# Design review: an antibody Fv against the ribonuclease P protein

The target is the protein component of ribonuclease P from Nautiliaceae, part of the enzyme that trims precursor tRNA. The site is a largely helical surface, with exposed tyrosines between an arginine patch and a glutamate-bearing helix.

Target sequence: MSGLNKKEIKDVLKKGKRFYSDNFLLYYLPSDTLKVSPIVSKKISKKAVIRNKIKRRIRYIAYNLLSNGGFAIVAKKDISEYDFEKLYEEFKKLATKIN

Starting Fv: VH: QVQLVQSGAEVKKPGSSVKVSCKASGYTLSRQLIHWVRQAPGQGLEWIGYIIASGHDAEYNQKFKDKATITADESTNTAYMELSSLRSEDTAVYYCARLFEENDYWGQGTLVTVSS VL: DIQMTQSPSTLSASVGDRVTITCSASSSIYFVHWYQQKPGKAPKLLIYTVDKLQSGVPARFSGSGSGTEFTLTISSLQPDDFATYYCHQPLNPPLTFGQGTKVEVK

Computed backbone of the complex, before any changes:
Amino acid sequence: MSGLNKKEIKDVLKKGKRFYSDNFLLYYLPSDTLKVSPIVSKKISKKAVIRNKIKRRIRYIAYNLLSNGGFAIVAKKDISEYDFEKLYEEFKKLATKIN
Amino acid sequence: QVQLVQSGAEVKKPGSSVKVSCKASGYTLSRQLIHWVRQAPGQGLEWIGYIIASGHDAEYNQKFKDKATITADESTNTAYMELSSLRSEDTAVYYCARLFEENDYWGQGTLVTVSS
Amino acid sequence: DIQMTQSPSTLSASVGDRVTITCSASSSIYFVHWYQQKPGKAPKLLIYTVDKLQSGVPARFSGSGSGTEFTLTISSLQPDDFATYYCHQPLNPPLTFGQGTKVEVK
């Protein structure tokens, strides 16, 4: 299992420290492992193919940039066709705030 | 120190399959994202895909989607790539690698030769 | 998909020469890596993120560029530098490499 389970997602969303950027809302709890759960609502896109693409983009960026922890990462917009390198740089700046 | 150590060379007949292993060691390596790249004889480098080693989240270059299956075993810190329905054009050196900014580590390569 | 097109395909040079290899991306990108590869060996990272020198790589190697045009320069070619060089875009799946530039003895 590469991400947080259902209980862990609830815990991170309720108790986790929050970090914001234009396209991402990141919830974080400390952990000895790295677990990332992208969250993309149907309000962002009704098409599962689009939501899955956004989730893959978030996972790729997050597993390259984040240190150990439990992360729930909410997409605030349909970023499926956004400039991927700009998303990466935005996320990298966000990640520096976590320590 | 970071190392990616791959299984040895394979000689295979057309129509068979092969599974290449890539064992990671060293505590500074992120064990959670491993890429696979191939190089046919005298040719350039082609990206096959990656896996997030903590799960089954693999992404593929569309060219290899029906040829390659990438898996991982967290408990042994080992990634695998299986090539199916082998043909002569699958003859290549296959590398596992961590391909991210300065954190760039390559396995030694595994030669897979497909000949009748 | 982002295509990476290198030139030249082959370059004949002498020790001491200044060598320039170019790489053109099919769309604007910020992240380009340069690799060196010798026969029978895995690629070795030289330059990451356009112009950042990897640890342990000699200062005669440098990278530059922006947008769609990127350059690897070897200021004074040494015997150890005869190899094949690849540019690579590491961030936009499918990840892609240039076709390679073989630098060989004149």
């Amino acid at each position: 299992m590469s991400g947080l389970n259902k209980k862990e997602i609830k815990d991170v969303l309720k108790k986790g420290k929050r970090f914001y950027s234009d396209n991402f809302l990141l919830y974080y709890l400390p952990s000895d492992t790295l677990k990332v759960s992208p969250i993309v609502s149907k309000k962002i896109s009704k098409k599962a193919v689009i939501r899955n693409k956004i989730k893959r983009r978030i996972r790729y960026i997050a597993y390259n940039l984040l240190s150990n922890g439990g992360f729930a990462i909410v997409a605030k917009k349909d970023i499926s066709e956004y400039d991927f390198e700009k998303l990466y740089e935005e996320f990298k700046k966000l990640a520096t705030k976590i320590n | 120190q970071v190392q990616l150590v791959q299984s040895g060379a394979e000689v295979k007949k057309p129509g068979s399959s092969v599974k290449v292993s890539c064992k990671a060691s060293g505590y500074t390596l992120s064990r959670q994202l491993i890429h696979w790249v191939r190089q046919a004889p005298g040719q350039g480098l082609e990206w096959i895909g990656y896996i997030i080693a903590s799960g089954h989240d693999a992404e593929y270059n569309q060219k290899f989607k029906d040829k390659a299956t990438i898996t991982a075993d967290e408990s042994t810190n080992t990634a695998y790539m299986e090539l199916s329905s082998l043909r002569s054009e699958d003859t290549a050196v296959y590398y596992c690698a961590r391909l991210f900014e300065e954190n760039d580590y390559w396995g030694q390569g595994t030669l897979v030769t497909v000949s009748s | 998909d982002i295509q990476m097109t290198q030139s030249p395909s082959t370059l004949s040079a002498s020790v001491g020469d200044r060598v320039t290899i170019t790489c053109s991306a099919s769309s604007s990108i910020y992240f380009v890596h340069w690799y060196q590869q010798k026969p029978g060996k895995a690629p070795k990272l030289l330059i990451y993120t356009v112009d950042k020198l990897q640890s342990g790589v000699p200062a005669r190697f440098s990278g530059s560029g922006s947008g769609t045009e990127f350059t690897l320069t070897i200021s004074s070619l040494q015997p150890d530098d005869f190899a094949t060089y690849y540019c690579h875009q590491p961030l936009n799946p499918p990840l892609t490499f240039g076709q390679g530039t073989k630098v060989e003895v004149k």

H: and L: mark the antibody's heavy and light chains, each numbered sequentially, and unprefixed residues belong to the target. All structures and binding effects described here are predicted by computation rather than measured.

At the start, CDR-H1 and CDR-H2 cover Tyr60 and Tyr63, while H:Asp57 and H:Glu59 pair with Arg59 and Arg56. CDR-H3 reaches Tyr88 and Lys92, and the light chain lies along the stretch from Phe84 to Glu89. Each mutant is built on and compared with the incumbent, the best design so far.

## 1. H:Gly55Arg + L:Tyr30Gln

This mutant is a poorer predicted binder than the starting Fv, which stays. H:Arg55 reaches Tyr63 and hydrogen-bonds to the Val36 backbone, but brings positive charge close to Arg59. L:Gln30 keeps the backbone hydrogen bond with Glu85 and loses the tyrosine's packing against Glu85 and Lys86. Either repulsion or lost packing could be responsible.

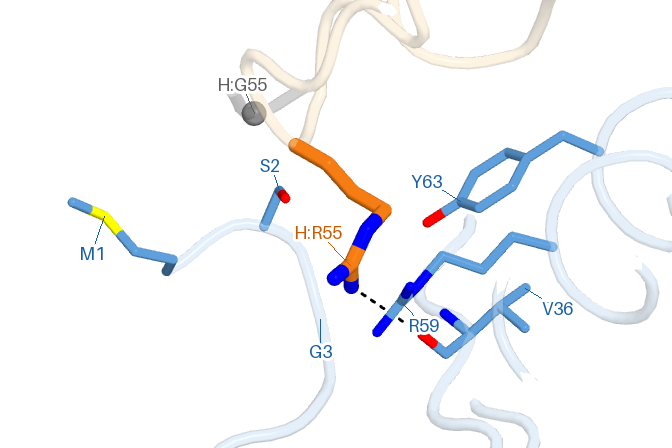
H:Gly55Arg near Val36, Arg59 and Tyr63, with the old side chain gray, the new one orange and target residues blue. In every panel, a dashed line is a polar contact in that particular model; the text goes by what most predictions agree on, which may be fewer bonds.

## 2. H:Phe100Glu + L:Ile29Leu

Predicted binding is essentially unchanged, and neither mutation is kept. H:Phe100 rests against Asn64, Leu65 and Tyr88, whereas glutamate finds no lasting partner. L:Leu29 touches Glu85 as isoleucine does, and L:Phe31 gains a backbone hydrogen bond there. The CDR-H3 ring may be dispensable, or the light chain may offset its loss.

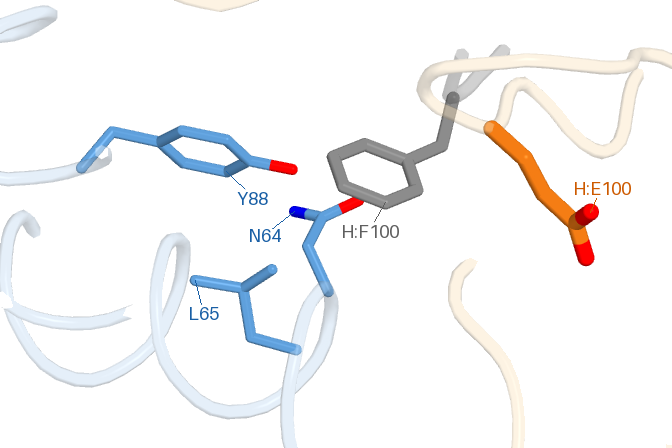
H:Phe100Glu beside Asn64, Leu65 and Tyr88.

## 3. H:Phe100Arg + L:Phe31Gly + L:Leu91Gln

The modelled interaction gets far weaker, and the starting Fv remains the incumbent. All three original side chains contact Tyr88, and the light-chain pair also covers Glu85. The mutant cannot be placed reliably on the target, so its contacts are unknown. Stripping so much hydrophobic surface from around Tyr88 is a plausible cause.

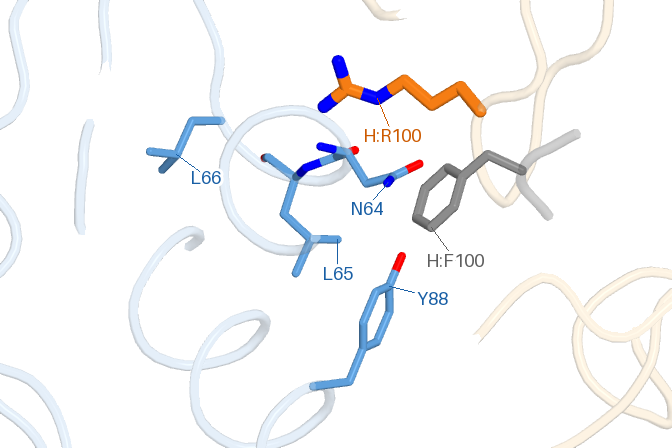
H:Phe100Arg with Asn64, Leu65, Leu66 and Tyr88.

## 4. H:Leu33Val + L:Ile29Leu

This pair gives a better predicted binder and becomes the incumbent. In CDR-H1, the shorter H:Val33 keeps Tyr60 but lets go of Tyr63. L:Leu29 stays against Glu85, and L:Asn92 loses Phe84. The backbone hydrogen bond between L:Phe31 and Glu85 appears as in mutant 2, suggesting that leucine helps seat CDR-L1, though neither mutation is tested alone.

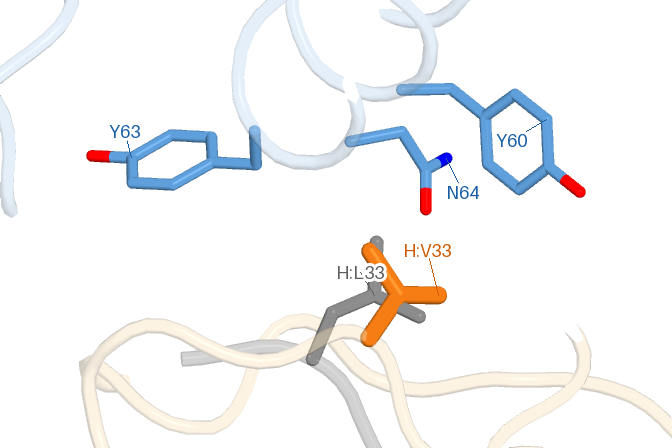
H:Leu33Val next to Tyr60, Tyr63 and Asn64.

## 5. L:Ser28Thr + L:Pro90Asn

The modelled interaction holds about level, so the incumbent stays. Serine and threonine at L:28 both only graze Glu85. In CDR-L3, L:Asn90 makes the same backbone hydrogen bond to Tyr60 as proline, a contact that need not depend on the side chain.

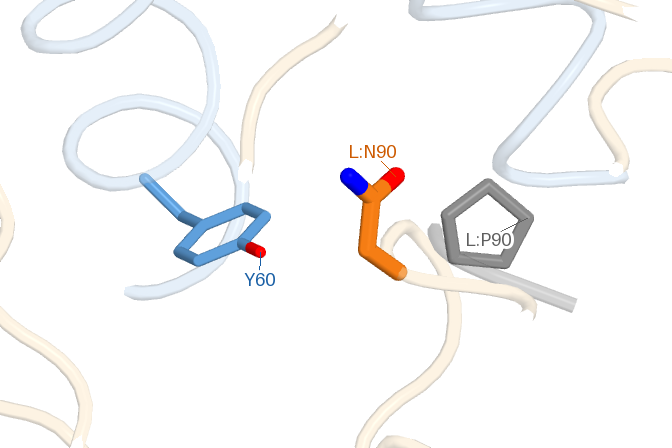
L:Pro90Asn beside Tyr60.

## 6. H:Gly55Trp + H:Asp57Glu

Predicted binding strengthens, and both CDR-H2 mutations carry forward. Where glycine only brushes Ser2, H:Trp55 lies against Ser2, Gly3, Arg59 and Tyr63 and hydrogen-bonds to Tyr63. H:Asp57 has no stable contact in the incumbent, but the longer glutamate packs along Arg56 and Arg59 and forms a salt bridge with Arg59. H:Glu59 also regains its bridge to Arg56. The pair appears to fill empty space and complement the basic patch, without the like charge of H:Arg55.

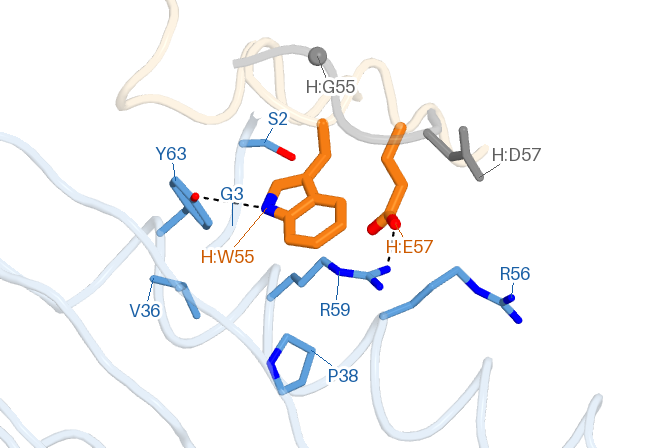
H:Gly55Trp + H:Asp57Glu among Ser2, Gly3, Arg56, Arg59 and Tyr63.

## 7. H:Ile52Val + L:Pro90Ala

The result is a poorer predicted binder and is dropped. H:Ile52 spans Arg59 and Tyr63, while valine reaches only Tyr63, and the salt bridge from H:Glu59 to Arg56 disappears. L:90 has little contact with Tyr60 before or after, so the visible losses point tentatively to CDR-H2.

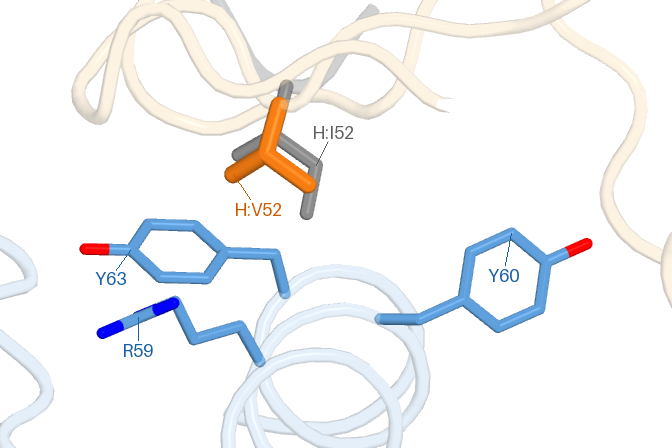
H:Ile52Val with Arg59, Tyr60 and Tyr63.

## 8. H:Glu57Leu + L:Leu29Arg

With these mutations the modelled interaction gets weaker, and the incumbent stands. H:Leu57 gives up the Arg59 salt bridge and the packing on both arginines. L:Arg29 stays against Glu85 and adds a salt bridge to it, which apparently cannot make up for the loss at the basic patch.

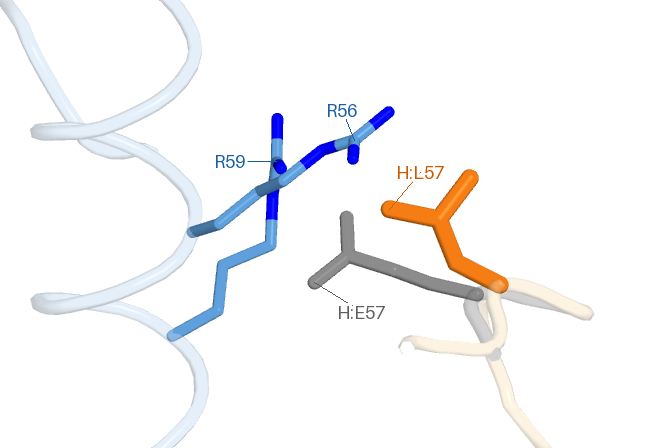
H:Glu57Leu facing Arg56 and Arg59.

## 9. H:Ser54Asp + L:Leu91Met

Predicted binding weakens, so neither mutation is kept. H:Asp54 retains serine's hydrogen bond to Tyr63 and packs against that residue, but loses the backbone hydrogen bond with Ser2. L:Met91 touches Phe84, Glu85 and Tyr88 just as leucine does. The lost bond or the cost of partly burying a carboxylate may matter, but the contacts do not settle it.

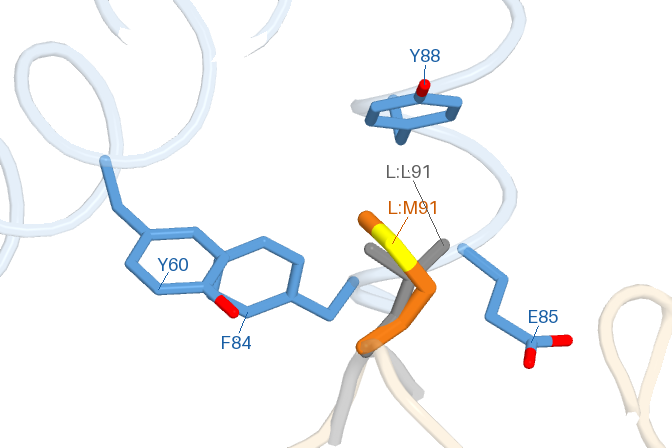
L:Leu91Met among Tyr60, Phe84, Glu85 and Tyr88.

## 10. H:Ser54Ala + H:Phe100Thr + L:Phe31Tyr

The triple mutant is a better predicted binder and takes over as incumbent. L:Tyr31 preserves the contacts with Glu85 and Tyr88 and adds a hydrogen bond to Glu89, a natural partner for its hydroxyl. H:Ala54 keeps the Ser2 backbone bond and trades hydrogen bonding to Tyr63 for packing. H:Thr100 releases Asn64 and Leu65, again suggesting that the ring is unnecessary.

Elsewhere, H:Ile52 meets Tyr60 as H:His35 leaves it, H:Ala58 gains a backbone hydrogen bond with Arg56, and H:Glu101 settles against Lys92. No single mutation can take the credit.

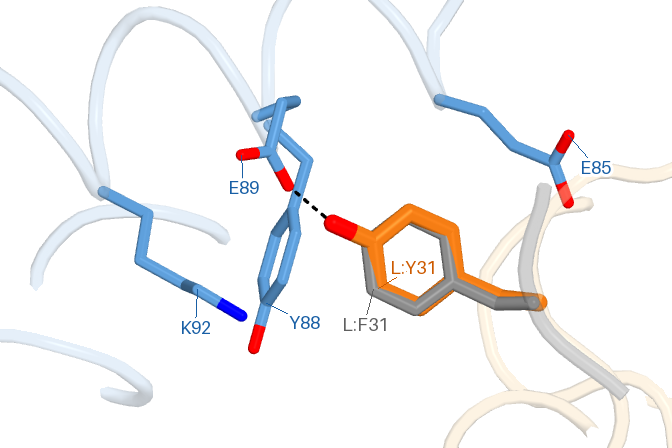
L:Phe31Tyr beside Glu85, Tyr88, Glu89 and Lys92.

## 11. H:Tyr50Met + H:Ala54Tyr

A far poorer predicted binder results, and the incumbent stays. H:Met50 still touches Tyr60, though without an aromatic ring. H:Tyr54 loses the Ser2 backbone bond and only skims Gly3, Lys35 and Tyr63. Arg56 loses its salt bridge to H:Glu57 and its bond to H:Ala58. Although H:Trp55 gains Val36, the bulky tyrosine may be displacing CDR-H2, and losing the H:50 ring may add to the cost.

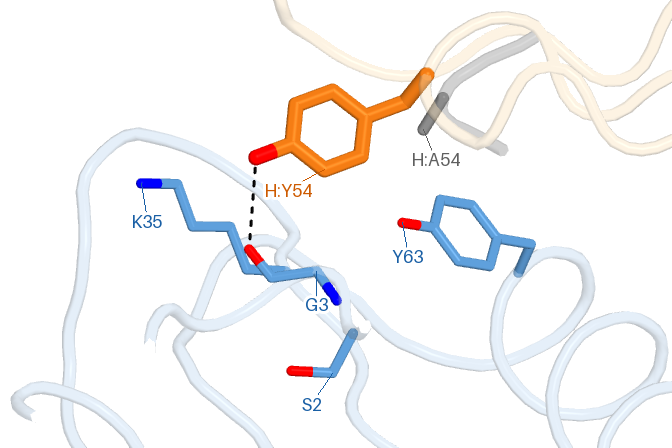
H:Ala54Tyr near Ser2, Gly3, Lys35 and Tyr63.

## 12. H:Glu57Gln + L:Tyr31Phe

The modelled interaction becomes much weaker, and the mutant is set aside. In the incumbent, H:Glu57 bridges both Arg56 and Arg59, and L:Tyr31 hydrogen-bonds to Glu89. The mutations remove the charge and the hydroxyl while largely preserving shape. Those polar groups probably matter, but no dependable bound structure is available to show the consequences.

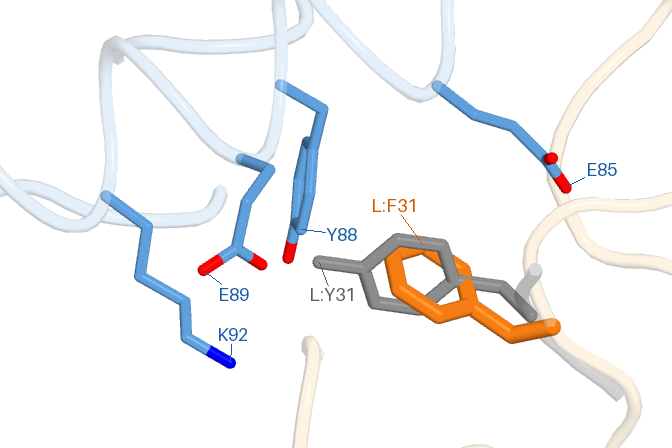
L:Tyr31Phe, laid onto the earlier design's pose, with Glu85, Tyr88, Glu89 and Lys92.

## 13. H:His35Trp + H:Ala54Ser

This combination is a poorer predicted binder and is not kept. Despite its size, H:Trp35 makes as little contact with Tyr60 as histidine. H:Ser54 recovers the hydrogen bond to Tyr63 but loses alanine's packing and the Ser2 backbone bond. The Arg56 bonds to H:Glu57 and H:Ala58 also go, consistent with a shift in CDR-H2 that either mutation could cause.

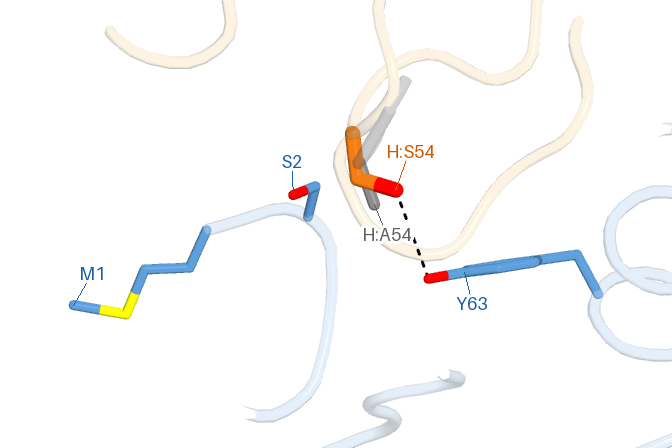
H:Ala54Ser with Met1, Ser2 and Tyr63.

## 14. H:Trp55Phe + L:Leu91Arg

Predicted binding is about the same, leaving the incumbent in place. H:Phe55 still covers Gly3, Arg59 and Tyr63, but lacks the Ser2 contact and the Tyr63 hydrogen bond. L:Arg91 keeps Tyr88, forms salt bridges with Glu85 and Glu89 and adds a backbone bond with Tyr60, while approaching the like charge of Lys92. Arg56 again loses its bonds to H:Glu57 and H:Ala58. Gains and losses may cancel.

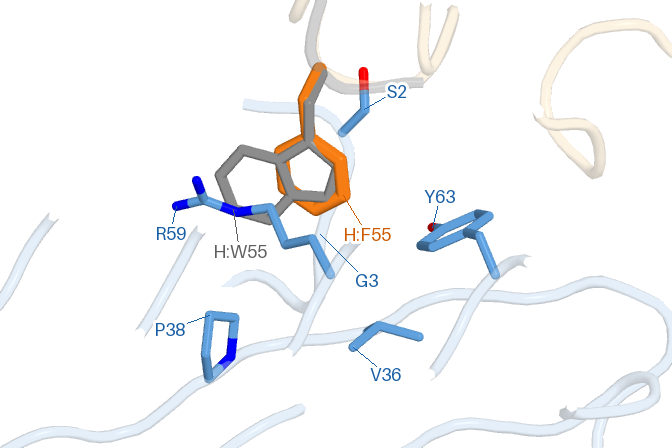
H:Trp55Phe among Ser2, Gly3, Arg59 and Tyr63.

## 15. H:Glu57Gln + L:Leu29Tyr

The mutant is a far poorer predicted binder and is discarded. H:Gln57 touches and hydrogen-bonds to both Arg56 and Arg59, but cannot form salt bridges. L:Tyr29 packs more closely on Glu85, yet L:Tyr31 loses its backbone bond there, and CDR-H1 loses contacts with Tyr60 and Asn68. Together with mutants 8 and 12, this suggests that H:57 needs its charge, although each carries a second mutation.

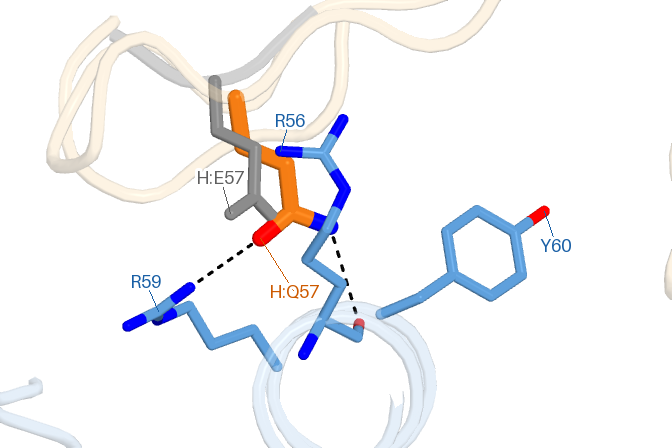
H:Glu57Gln facing Arg56, Arg59 and Tyr60.

## 16. L:Tyr31Arg + L:Leu91Ser

The modelled interaction weakens sharply, and the incumbent holds. L:Arg31 lies against Tyr88 and Glu89, but loses the Glu89 hydrogen bond and the Glu85 packing, and sits near Lys92. L:Ser91 keeps Tyr88 and exchanges packing on Glu85 for a hydrogen bond. Thinner coverage of the helix and repulsion from Lys92 are both plausible costs.

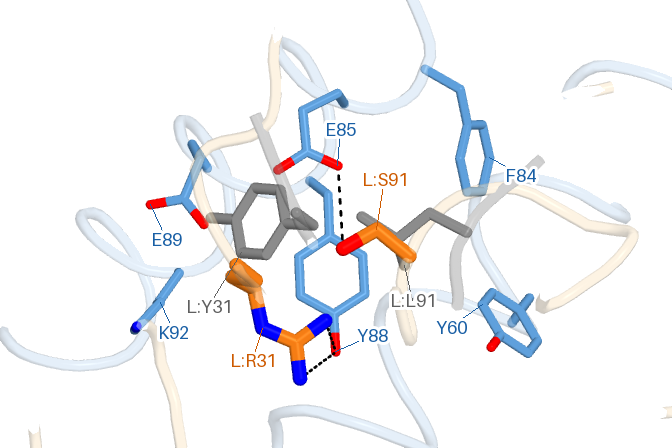
L:Tyr31Arg + L:Leu91Ser near Glu85, Tyr88, Glu89 and Lys92.

## 17. L:Tyr30Asn + L:Tyr31Lys

Replacing both tyrosines yields a poorer predicted binder, which is dropped. L:Asn30 holds Glu85 but loses Lys86. L:Lys31 forms a salt bridge with Glu89, yet gives up packing on Glu85 and Tyr88 and approaches Lys92. H:Glu101 loses its hydrogen bond to Tyr88, and Arg56 its bonds to H:Glu57 and H:Ala58. The new ion pair seems a poor exchange for the rings.

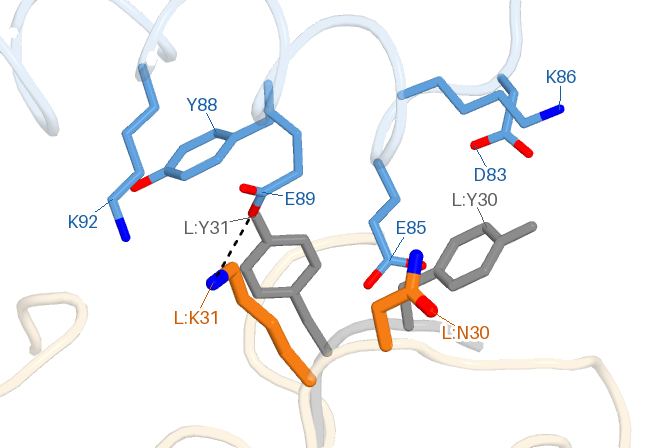
L:Tyr30Asn + L:Tyr31Lys along Glu85, Lys86, Tyr88, Glu89 and Lys92.

## 18. H:Leu99Gly + L:Pro93Met

The modelled interaction gets stronger, and both mutations are adopted. L:Pro93 has no persistent contact in the incumbent, whereas methionine reaches Tyr60. H:99 only brushes Asn64 either way. H:Val33 gains Tyr63, H:His35 gains Tyr60 and H:Glu101 packs against Tyr88, while H:Ile52 leaves Tyr60 and Arg56 loses its bonds to H:Glu57 and H:Ala58. Closer packing around the tyrosines, perhaps eased by a more flexible CDR-H3, appears to outweigh those losses.

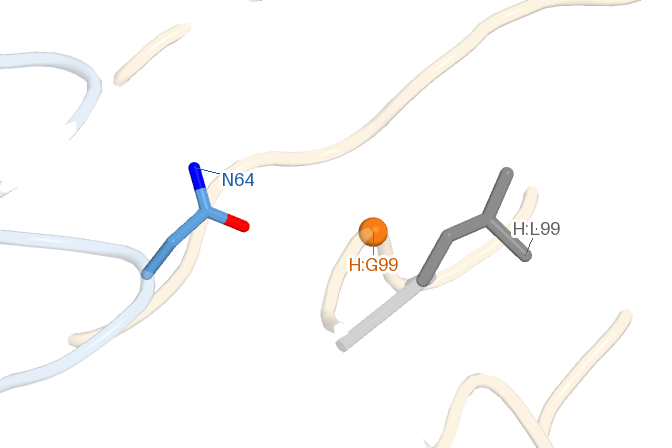
H:Leu99Gly beside Asn64.

## The final design

Mutant 18 is the best overall, a far better predicted binder than the starting Fv, with a confidently modelled interface. It carries H:Leu33Val + H:Ser54Ala + H:Gly55Trp + H:Asp57Glu + H:Leu99Gly + H:Phe100Thr + L:Ile29Leu + L:Phe31Tyr + L:Pro93Met.

Final sequence: VH: QVQLVQSGAEVKKPGSSVKVSCKASGYTLSRQVIHWVRQAPGQGLEWIGYIIAAWHEAEYNQKFKDKATITADESTNTAYMELSSLRSEDTAVYYCARGTEENDYWGQGTLVTVSS VL: DIQMTQSPSTLSASVGDRVTITCSASSSLYYVHWYQQKPGKAPKLLIYTVDKLQSGVPARFSGSGSGTEFTLTISSLQPDDFATYYCHQPLNMPLTFGQGTKVEVK

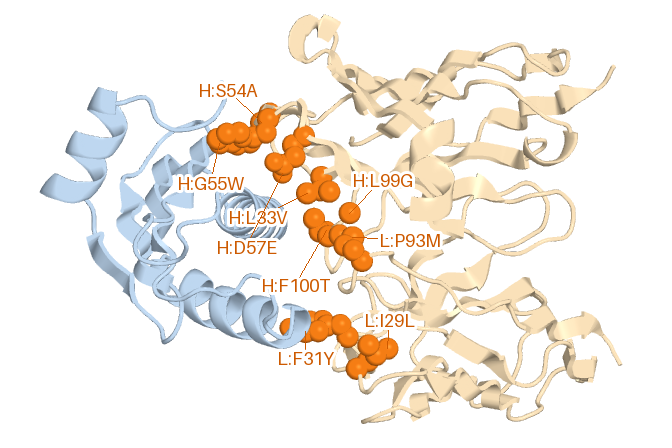
The final complex, with the target pale blue, the binder pale orange and side chains that differ from the start as orange spheres.

## What this target wants

Because the mutations come in groups, preferences at single positions are inferences. At Arg56 and Arg59, the predictions favor long acidic side chains: H:Glu57, supported by H:Glu59. The bridge from H:Glu57 to Arg59 persists in the final design, while its bridge to Arg56 appears expendable. Around Tyr63 they favor a large aromatic at H:55, alanine at H:54 and isoleucine at H:52. Tyr60 is enclosed by H:Val33, H:His35, H:Tyr50 and L:Met93.

From Phe84 to Lys92, the predictions favor broad packing with well-placed polar groups: tyrosines at L:30 and L:31, leucines at L:29 and L:91, and H:Glu101 opposite Lys92. Arginine may be tolerated at L:91, and H:99 and H:100 need no bulk.

The predictions disfavor neutralizing H:57, putting bulk or negative charge at H:54, and placing positive charge at H:55 near Arg59 or at L:31 near Lys92. Along the glutamate-bearing helix, they favor keeping the aromatic rings over trading them for a salt bridge.